Engineer: What surface of the target does this minibinder cover?

Analyst: A mostly helical face of the bacterial killer suppression protein HigA, where a nonpolar patch lies among charged side chains. All structures and binding outcomes here are computed predictions, not measurements.

Engineer: The target sequence is: MDISFKNNRIEKICNNEKVMSKHLDKQNAKKLKQRLFELRAASSLDKISHLPPPRLHELDQDRNGQFAVDLKHPFRLIFEPDHDPVPRKSDGGIDRTLISAIKIIEVGVDYHGK

The starting binder, 74 residues long, is: SRIARLARLAYELYRRGLEEKGASIEIKIVEALERSAREAARALRRAGVSEDDILEFYSVVGRYAAEEFERRYQ

Computed backbone of the complex, before any changes:
Amino acid sequence: MDISFKNNRIEKICNNEKVMSKHLDKQNAKKLKQRLFELRAASSLDKISHLPPPRLHELDQDRNGQFAVDLKHPFRLIFEPDHDPVPRKSDGGIDRTLISAIKIIEVGVDYHGK
Amino acid sequence: SRIARLARLAYELYRRGLEEKGASIEIKIVEALERSAREAARALRRAGVSEDDILEFYSVVGRYAAEEFERRYQ
């Protein structure tokens, strides 16, 4: 999929190994590199497994319409569809089969905040 | 294209690694695939590699890249 970033800070954490190593502990940084490989390679969001290791899931409340995949527990990579409009099924849910671009919002955050 | 040839080469080396020990992908190829992951995945897809196999391959290549990063930045 095509990957964009919320801002320059998030982009540098994801794409610059020196910045990544300063921002994340070693285990989270290793997981981040692996998740980004997988997300870049997938043709659409529905190809990313809801089972471990990525454990893709949709968020709710103040992050409604955003998604998470696991880094080192309890930390997550948070992203949203980068489509305008966001593709939806007839029931109003996001159609993951039509998501071919995403925007990274947060890196290495604890999901407890919802 | 060069990325397409590297992707097919790396995928064949990956497949050999599953069947026999000693087959490996050079880190320079892994790093090239990291920089051009979408183009490389597209090339494998066009060569008839299934989406599941492409994602499994990229999970392994991602691990190799992460291990090299760890050696550099301990």

Could mutating its glutamate 51 to aspartate give a tighter predicted hold?

Analyst: No, the modelled hold stays similar. In helix 4, the shorter acid keeps a hydrogen bond to target Ser43, loses the one to that residue's backbone, and gains a salt bridge with target Lys47. These changes may cancel. The starting design remains the current lead, on which each step builds.

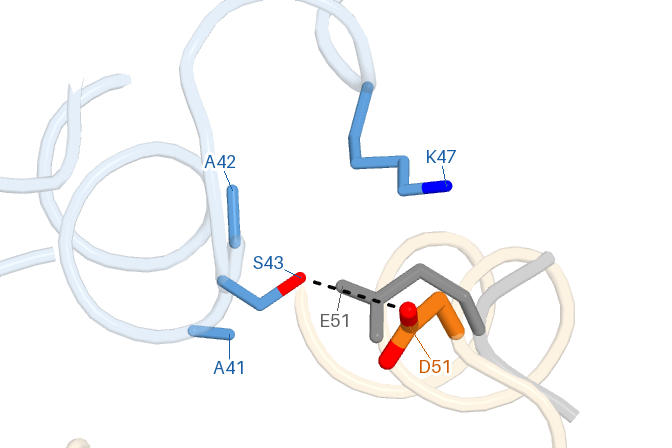
Binder glutamate 51 (gray) to aspartate (orange), with target Ala41, Ala42, Ser43 and Lys47 in blue. Only one of the repeated predictions is pictured each time, with dashes for its possible hydrogen bonds; a bond that most other predictions lack is treated as absent in the text.

Engineer: Does valine 30 to tryptophan improve or worsen predicted binding?

Analyst: It worsens the prediction greatly. Val30, in binder helix 2, only grazes target Phe37, and with tryptophan the binder has no reliable placement. There may be too little room for the large ring, so valine stays.

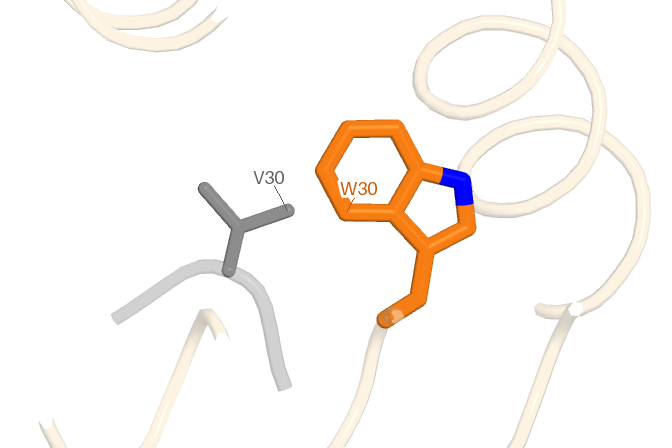
Binder valine 30 to tryptophan, laid onto the earlier pose, with no target residue near enough to draw.

Engineer: How does binding shift, if at all, with glutamate 34 to aspartate?

Analyst: It is predicted to shift far downward. From helix 2, binder Glu34 forms a salt bridge with target Lys33 and rests against target Phe37. The variant finds no convincing fit and is dropped. Since aspartate keeps the charge, reach probably matters.

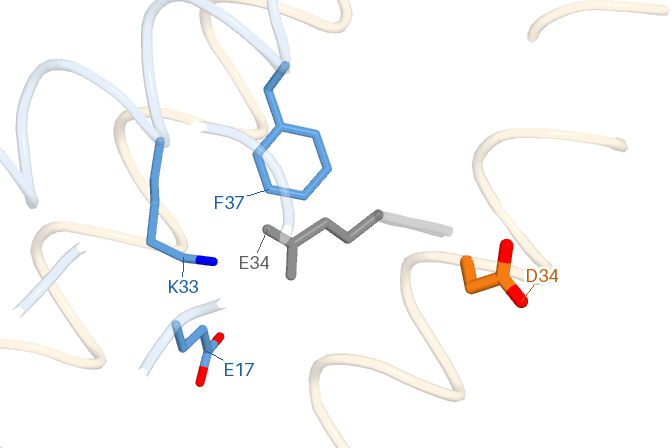
Binder glutamate 34 to aspartate, laid onto the earlier pose, with target Glu17, Lys33 and Phe37.

Engineer: Does arginine 72 to lysine weaken or strengthen the modelled association?

Analyst: It does neither. The salt bridge from binder Arg72, in helix 4, to target Glu17 fades to a slight touch, and binder Ser59 loses its hydrogen bonds to target Gln34 and Glu38. Those links seem dispensable here, but with no gain, arginine stays.

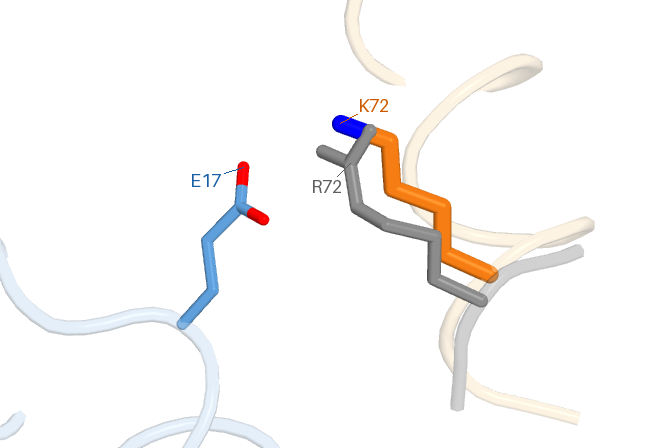
Binder arginine 72 to lysine, with target Glu17.

Engineer: Is the alanine 41 to leucine variant expected to bind more poorly than the current lead?

Analyst: No, it is a better predicted binder, and becomes the current lead. Both side chains, in helix 3, lie against the target's own Ala41, and leucine plausibly covers that nonpolar spot more fully. Elsewhere, binder Glu34 gains a salt bridge with target Arg40, while some contacts go, including binder Glu51 against target Lys47.

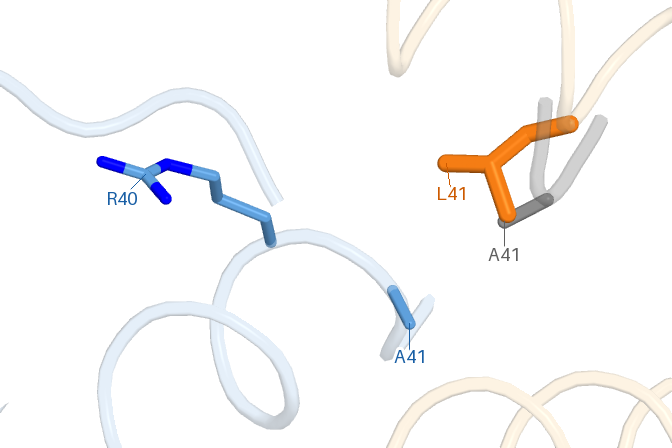
Binder alanine 41 to leucine, with target Arg40 and Ala41.

Engineer: Could glutamate 34 to asparagine tighten the predicted hold?

Analyst: No, the computed hold is far looser. Binder Glu34 now pairs with both Lys33 and Arg40 of the target. Asparagine is shorter and neutral, so it cannot make those salt bridges, which may explain why no dependable complex emerges. Glutamate stays.

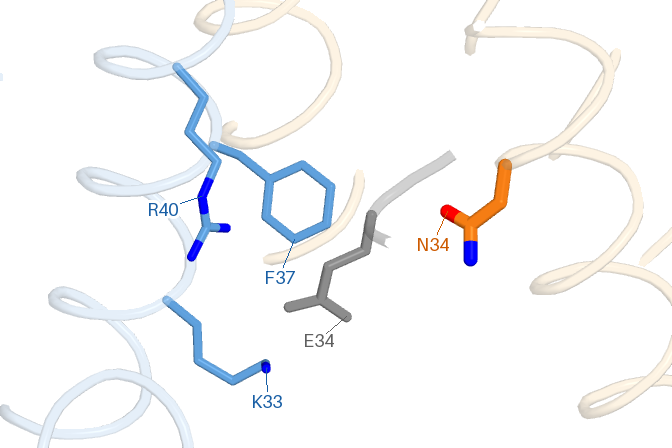
Binder glutamate 34 to asparagine, laid onto the earlier pose, with target Lys33, Phe37 and Arg40.

Engineer: Can you tell me whether arginine 45 to aspartate improves or worsens binding?

Analyst: It is predicted to worsen it severely, so arginine stays. Binder Arg45, in helix 3, only brushes target Ala41 and Ser43, which hardly explains the variant's uncertain placement. Reversing the charge, or introducing a poor helix former, might unsettle the binder itself.

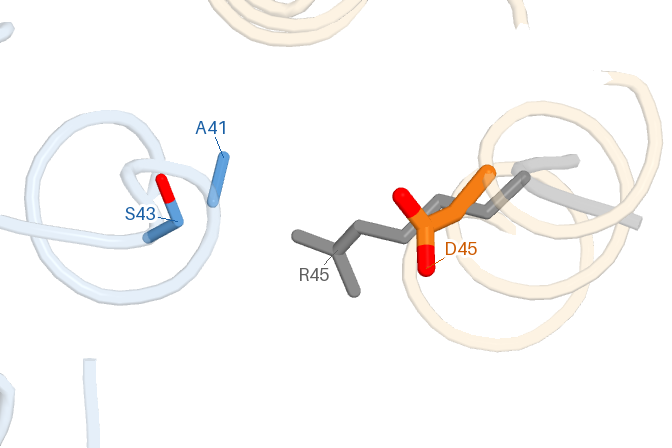
Binder arginine 45 to aspartate, with target Ala41 and Ser43.

Engineer: Which way, if any, does phenylalanine 69 to glutamate shift binding?

Analyst: Steeply downward, in the prediction. Binder Phe69, in helix 4, nestles among target Glu17, Met20, Ser21, Ala29 and Lys33. Glutamate would remove the ring and put a negative charge near target Glu17, a likely reason no clear binding arrangement remains. Phenylalanine is kept.

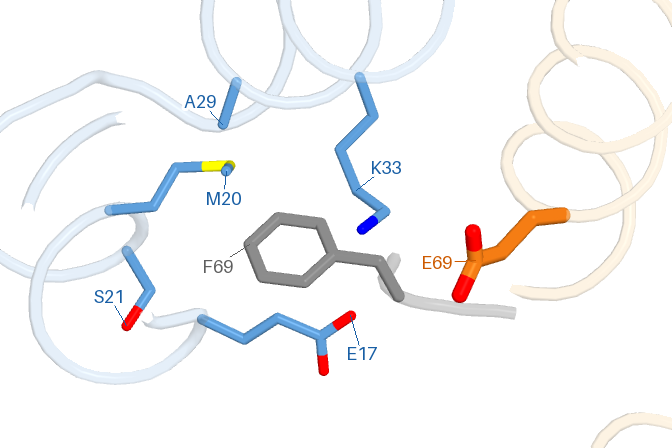
Binder phenylalanine 69 to glutamate, laid onto the earlier pose, with target Glu17, Met20, Ser21, Ala29 and Lys33.

Engineer: On the current lead, does glutamate 51 to aspartate weaken or strengthen the association?

Analyst: It greatly weakens the modelled association and is dropped. Binder Glu51 now just skims target Ser43, yet aspartate leaves the docking unresolved, so the contacts offer little explanation. The same mutation is neutral in the first step, without binder Leu41, which suggests that tolerance depends on the surrounding sequence.

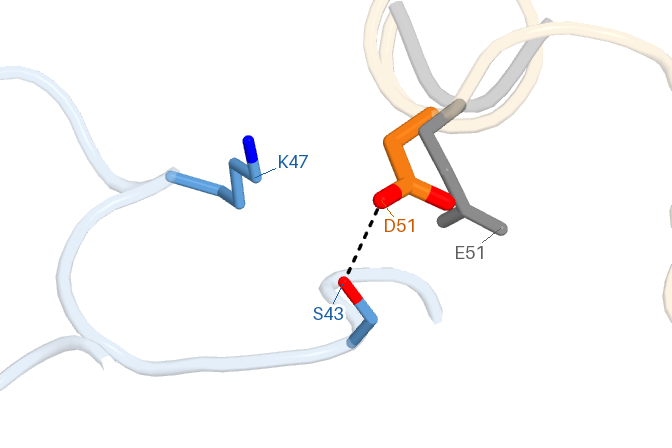
Binder glutamate 51 to aspartate, with target Ser43 and Lys47.

Engineer: Does valine 30 to methionine make a poorer predicted binder than the current lead?

Analyst: Yes, far poorer in the model, so valine stays. Its faint contact with target Phe37 gives way to an uncertain complex. Flexible methionine fares badly just as tryptophan does, suggesting this site needs a compact side chain.

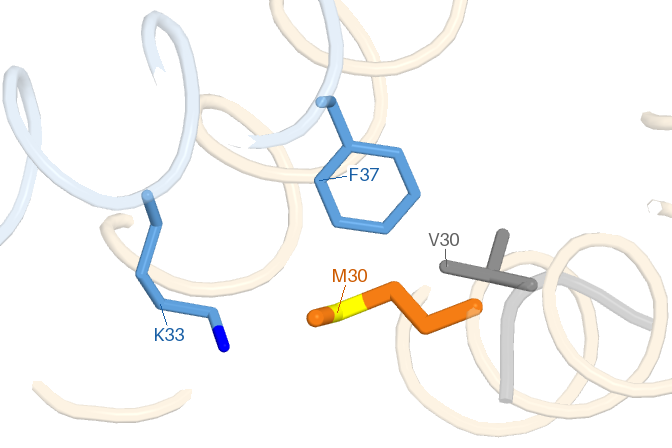
Binder valine 30 to methionine, laid onto the earlier pose, with target Lys33 and Phe37.

Engineer: Could serine 59 to threonine give a tighter hold?

Analyst: Yes, a tighter hold is predicted, and threonine joins Leu41 in the current lead. In helix 4, serine hydrogen-bonds to target Glu38, whereas threonine scarcely meets it, so the local contact doesn't explain the gain. The added methyl group may adjust how the helix sits, since binder Asp52 gains a salt bridge with target Lys47.

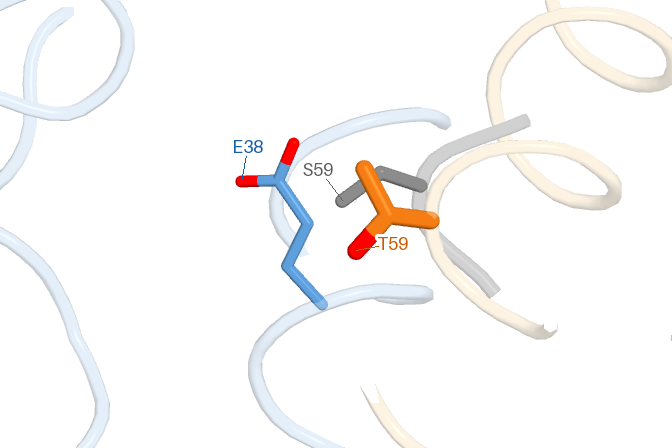
Binder serine 59 to threonine, with target Glu38.

Engineer: Does alanine 65 to isoleucine improve or worsen computed binding?

Analyst: It worsens the prediction sharply, so alanine stays. Either residue, in helix 4, contacts target Phe37. With isoleucine, however, binder Leu41 parts from target Ala41, and binder Arg72 loses its salt bridge with target Glu17. The branched bulk may wedge the surfaces apart.

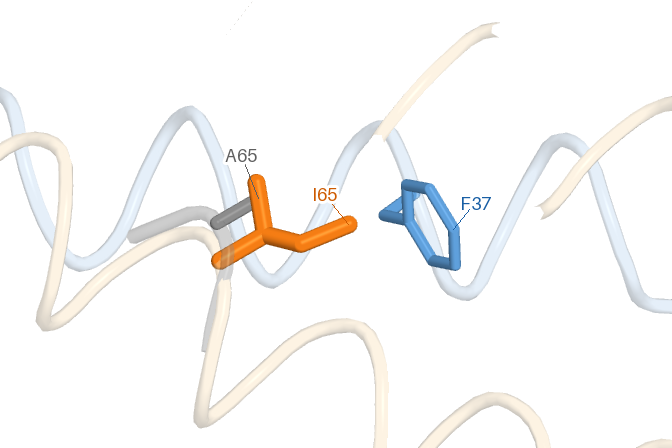
Binder alanine 65 to isoleucine, with target Phe37.

Engineer: Can you say how binding shifts, if at all, with isoleucine 54 to lysine?

Analyst: It is expected to shift far downward. Binder Ile54, in helix 4, has only marginal contact with target Ala41, and the lysine variant cannot be placed with confidence. A charge may disrupt nonpolar packing within the binder or beside the interface. Isoleucine is retained.

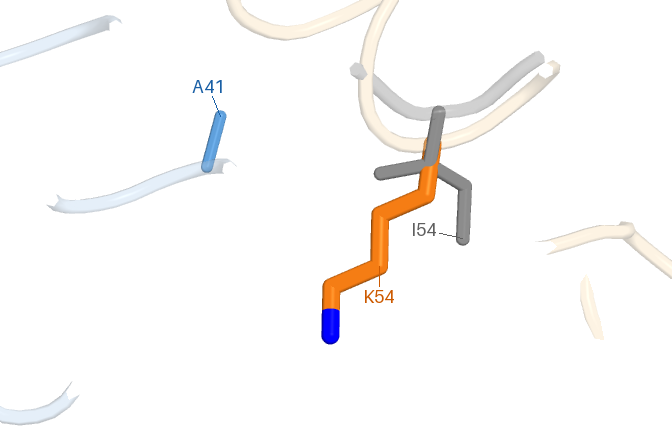
Binder isoleucine 54 to lysine, with target Ala41.

Engineer: Does tyrosine 73 to phenylalanine weaken or strengthen the association?

Analyst: It strengthens the predicted association and is carried into the current lead. At the end of binder helix 4, Tyr73 hydrogen-bonds to the backbone of target Ser21, Leu24 and Lys26. Phenylalanine gives up those bonds but still lies against target Ser21, Lys26 and Ala29, while binder Thr59 and Arg63 gain backbone hydrogen bonds to target Gln34. Losing the hydroxyl may let the helix settle more favorably.

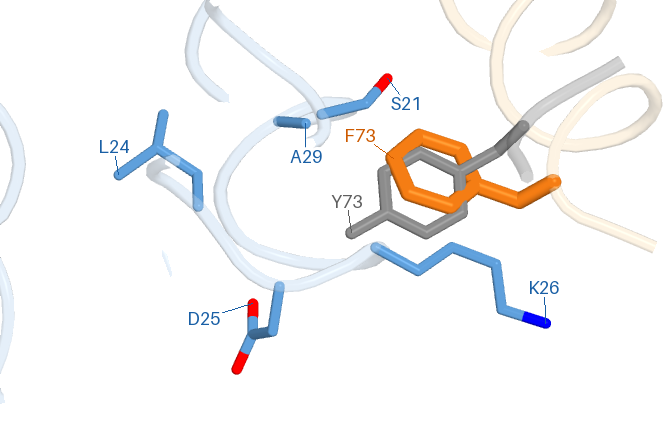
Binder tyrosine 73 to phenylalanine, with target Ser21, Leu24, Asp25, Lys26 and Ala29.

Engineer: Is the leucine 55 to methionine variant a poorer binder than the current lead?

Analyst: Yes, it is predicted to be much poorer. Binder Leu55, in helix 4, fits against target Glu38, Ala41, Ala42 and Lys47, and methionine keeps all but Lys47. That seems a small loss for so large a drop, so leucine's branched shape may also matter. Leucine stays.

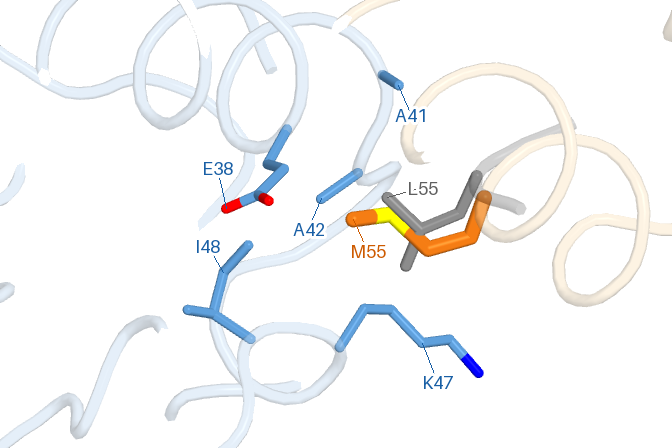
Binder leucine 55 to methionine, with target Glu38, Ala41, Ala42, Lys47 and Ile48.

Engineer: Could glutamate 34 to asparagine tighten the current lead's hold?

Analyst: No, the modelled hold is again far looser, and glutamate stays. Asparagine still touches target Phe37, but the salt bridges to target Lys33 and Arg40 vanish, as does the one from binder Arg38 to target Asp2. Together with the aspartate result, this suggests the position needs an acid long enough to reach its partners.

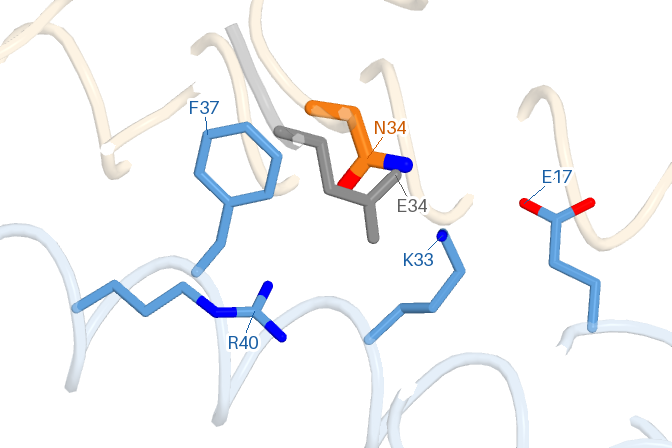
Binder glutamate 34 to asparagine, with target Glu17, Lys33, Phe37 and Arg40.

Engineer: Does isoleucine 3 to valine improve or worsen binding?

Analyst: Neither; the prediction looks neutral. This position in binder helix 1 has no lasting target contact with either side chain, which probably explains the tolerance. Binder Ala37 picks up a contact with target Arg40 without evident benefit, and the current lead is unchanged.

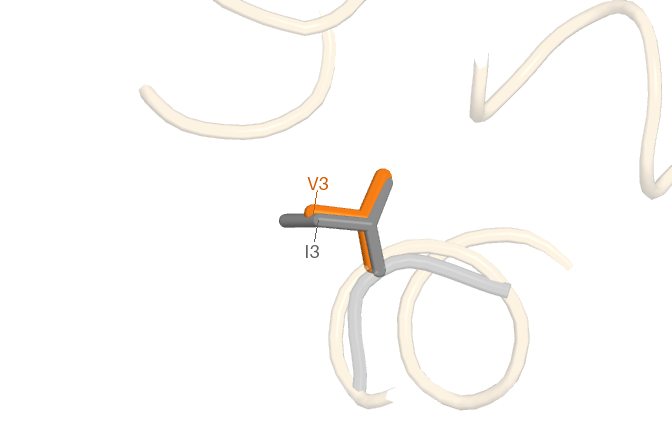
Binder isoleucine 3 to valine, with no target residue near enough to draw.

Engineer: How does binding shift, if at all, with glycine 62 to tryptophan?

Analyst: Computed binding falls a long way. Binder Gly62, in helix 4, lightly touches target Gln34 and Phe37, and the variant has no trustworthy placement. Glycine probably permits a close approach that a large ring would block, so it stays.

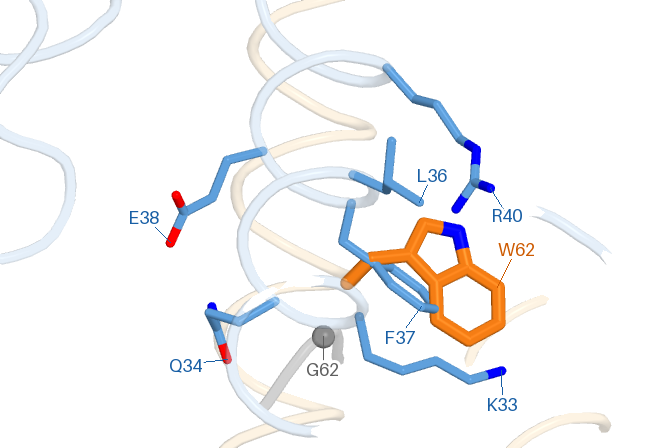
Binder glycine 62 to tryptophan, laid onto the earlier pose, with target Lys33, Gln34, Leu36, Phe37, Glu38 and Arg40.

Engineer: Which design comes out best overall?

Analyst: The one combining alanine 41 to leucine, serine 59 to threonine and tyrosine 73 to phenylalanine. It is predicted to bind far better than the start, with a confidently modelled interface.

Its sequence is: SRIARLARLAYELYRRGLEEKGASIEIKIVEALERSAREALRALRRAGVSEDDILEFYTVVGRYAAEEFERRFQ

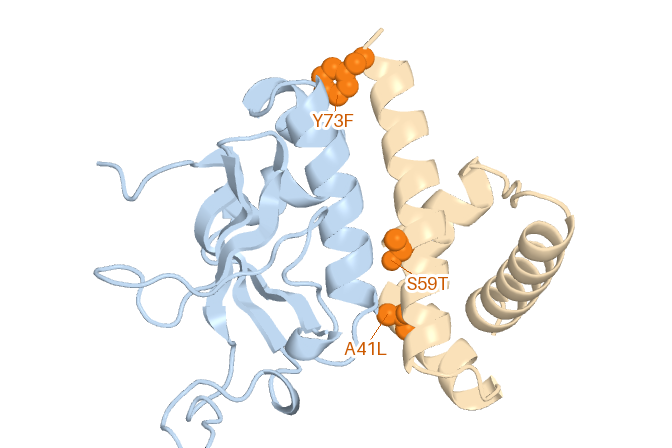
The whole final complex, with the target pale blue, the binder pale orange and the side chains that differ from the start as orange spheres.

Engineer: What does this target want from a binder?

Analyst: The predictions favor fitted nonpolar cover over target Phe37 and Ala41, supplied by binder Leu41, Leu55, Tyr58, Val61 and Ala65, though positions 58 and 61 are untested. They also favor phenylalanine at binder positions 69 and 73, around target Ala29, and threonine at 59. Among the charges, they most clearly favor binder Glu34 reaching target Lys33 and Arg40, while binder position 72 accepts arginine or lysine in the starting design.

They argue against adding bulk at binder positions 30, 62 and 65, shortening Glu34, swapping Leu55 for methionine, or putting a charge at 54 or 69. Aspartate is also disfavored at 45, and at 51 once Leu41 is present. Even a binder residue with little target contact can be costly to change in these predictions.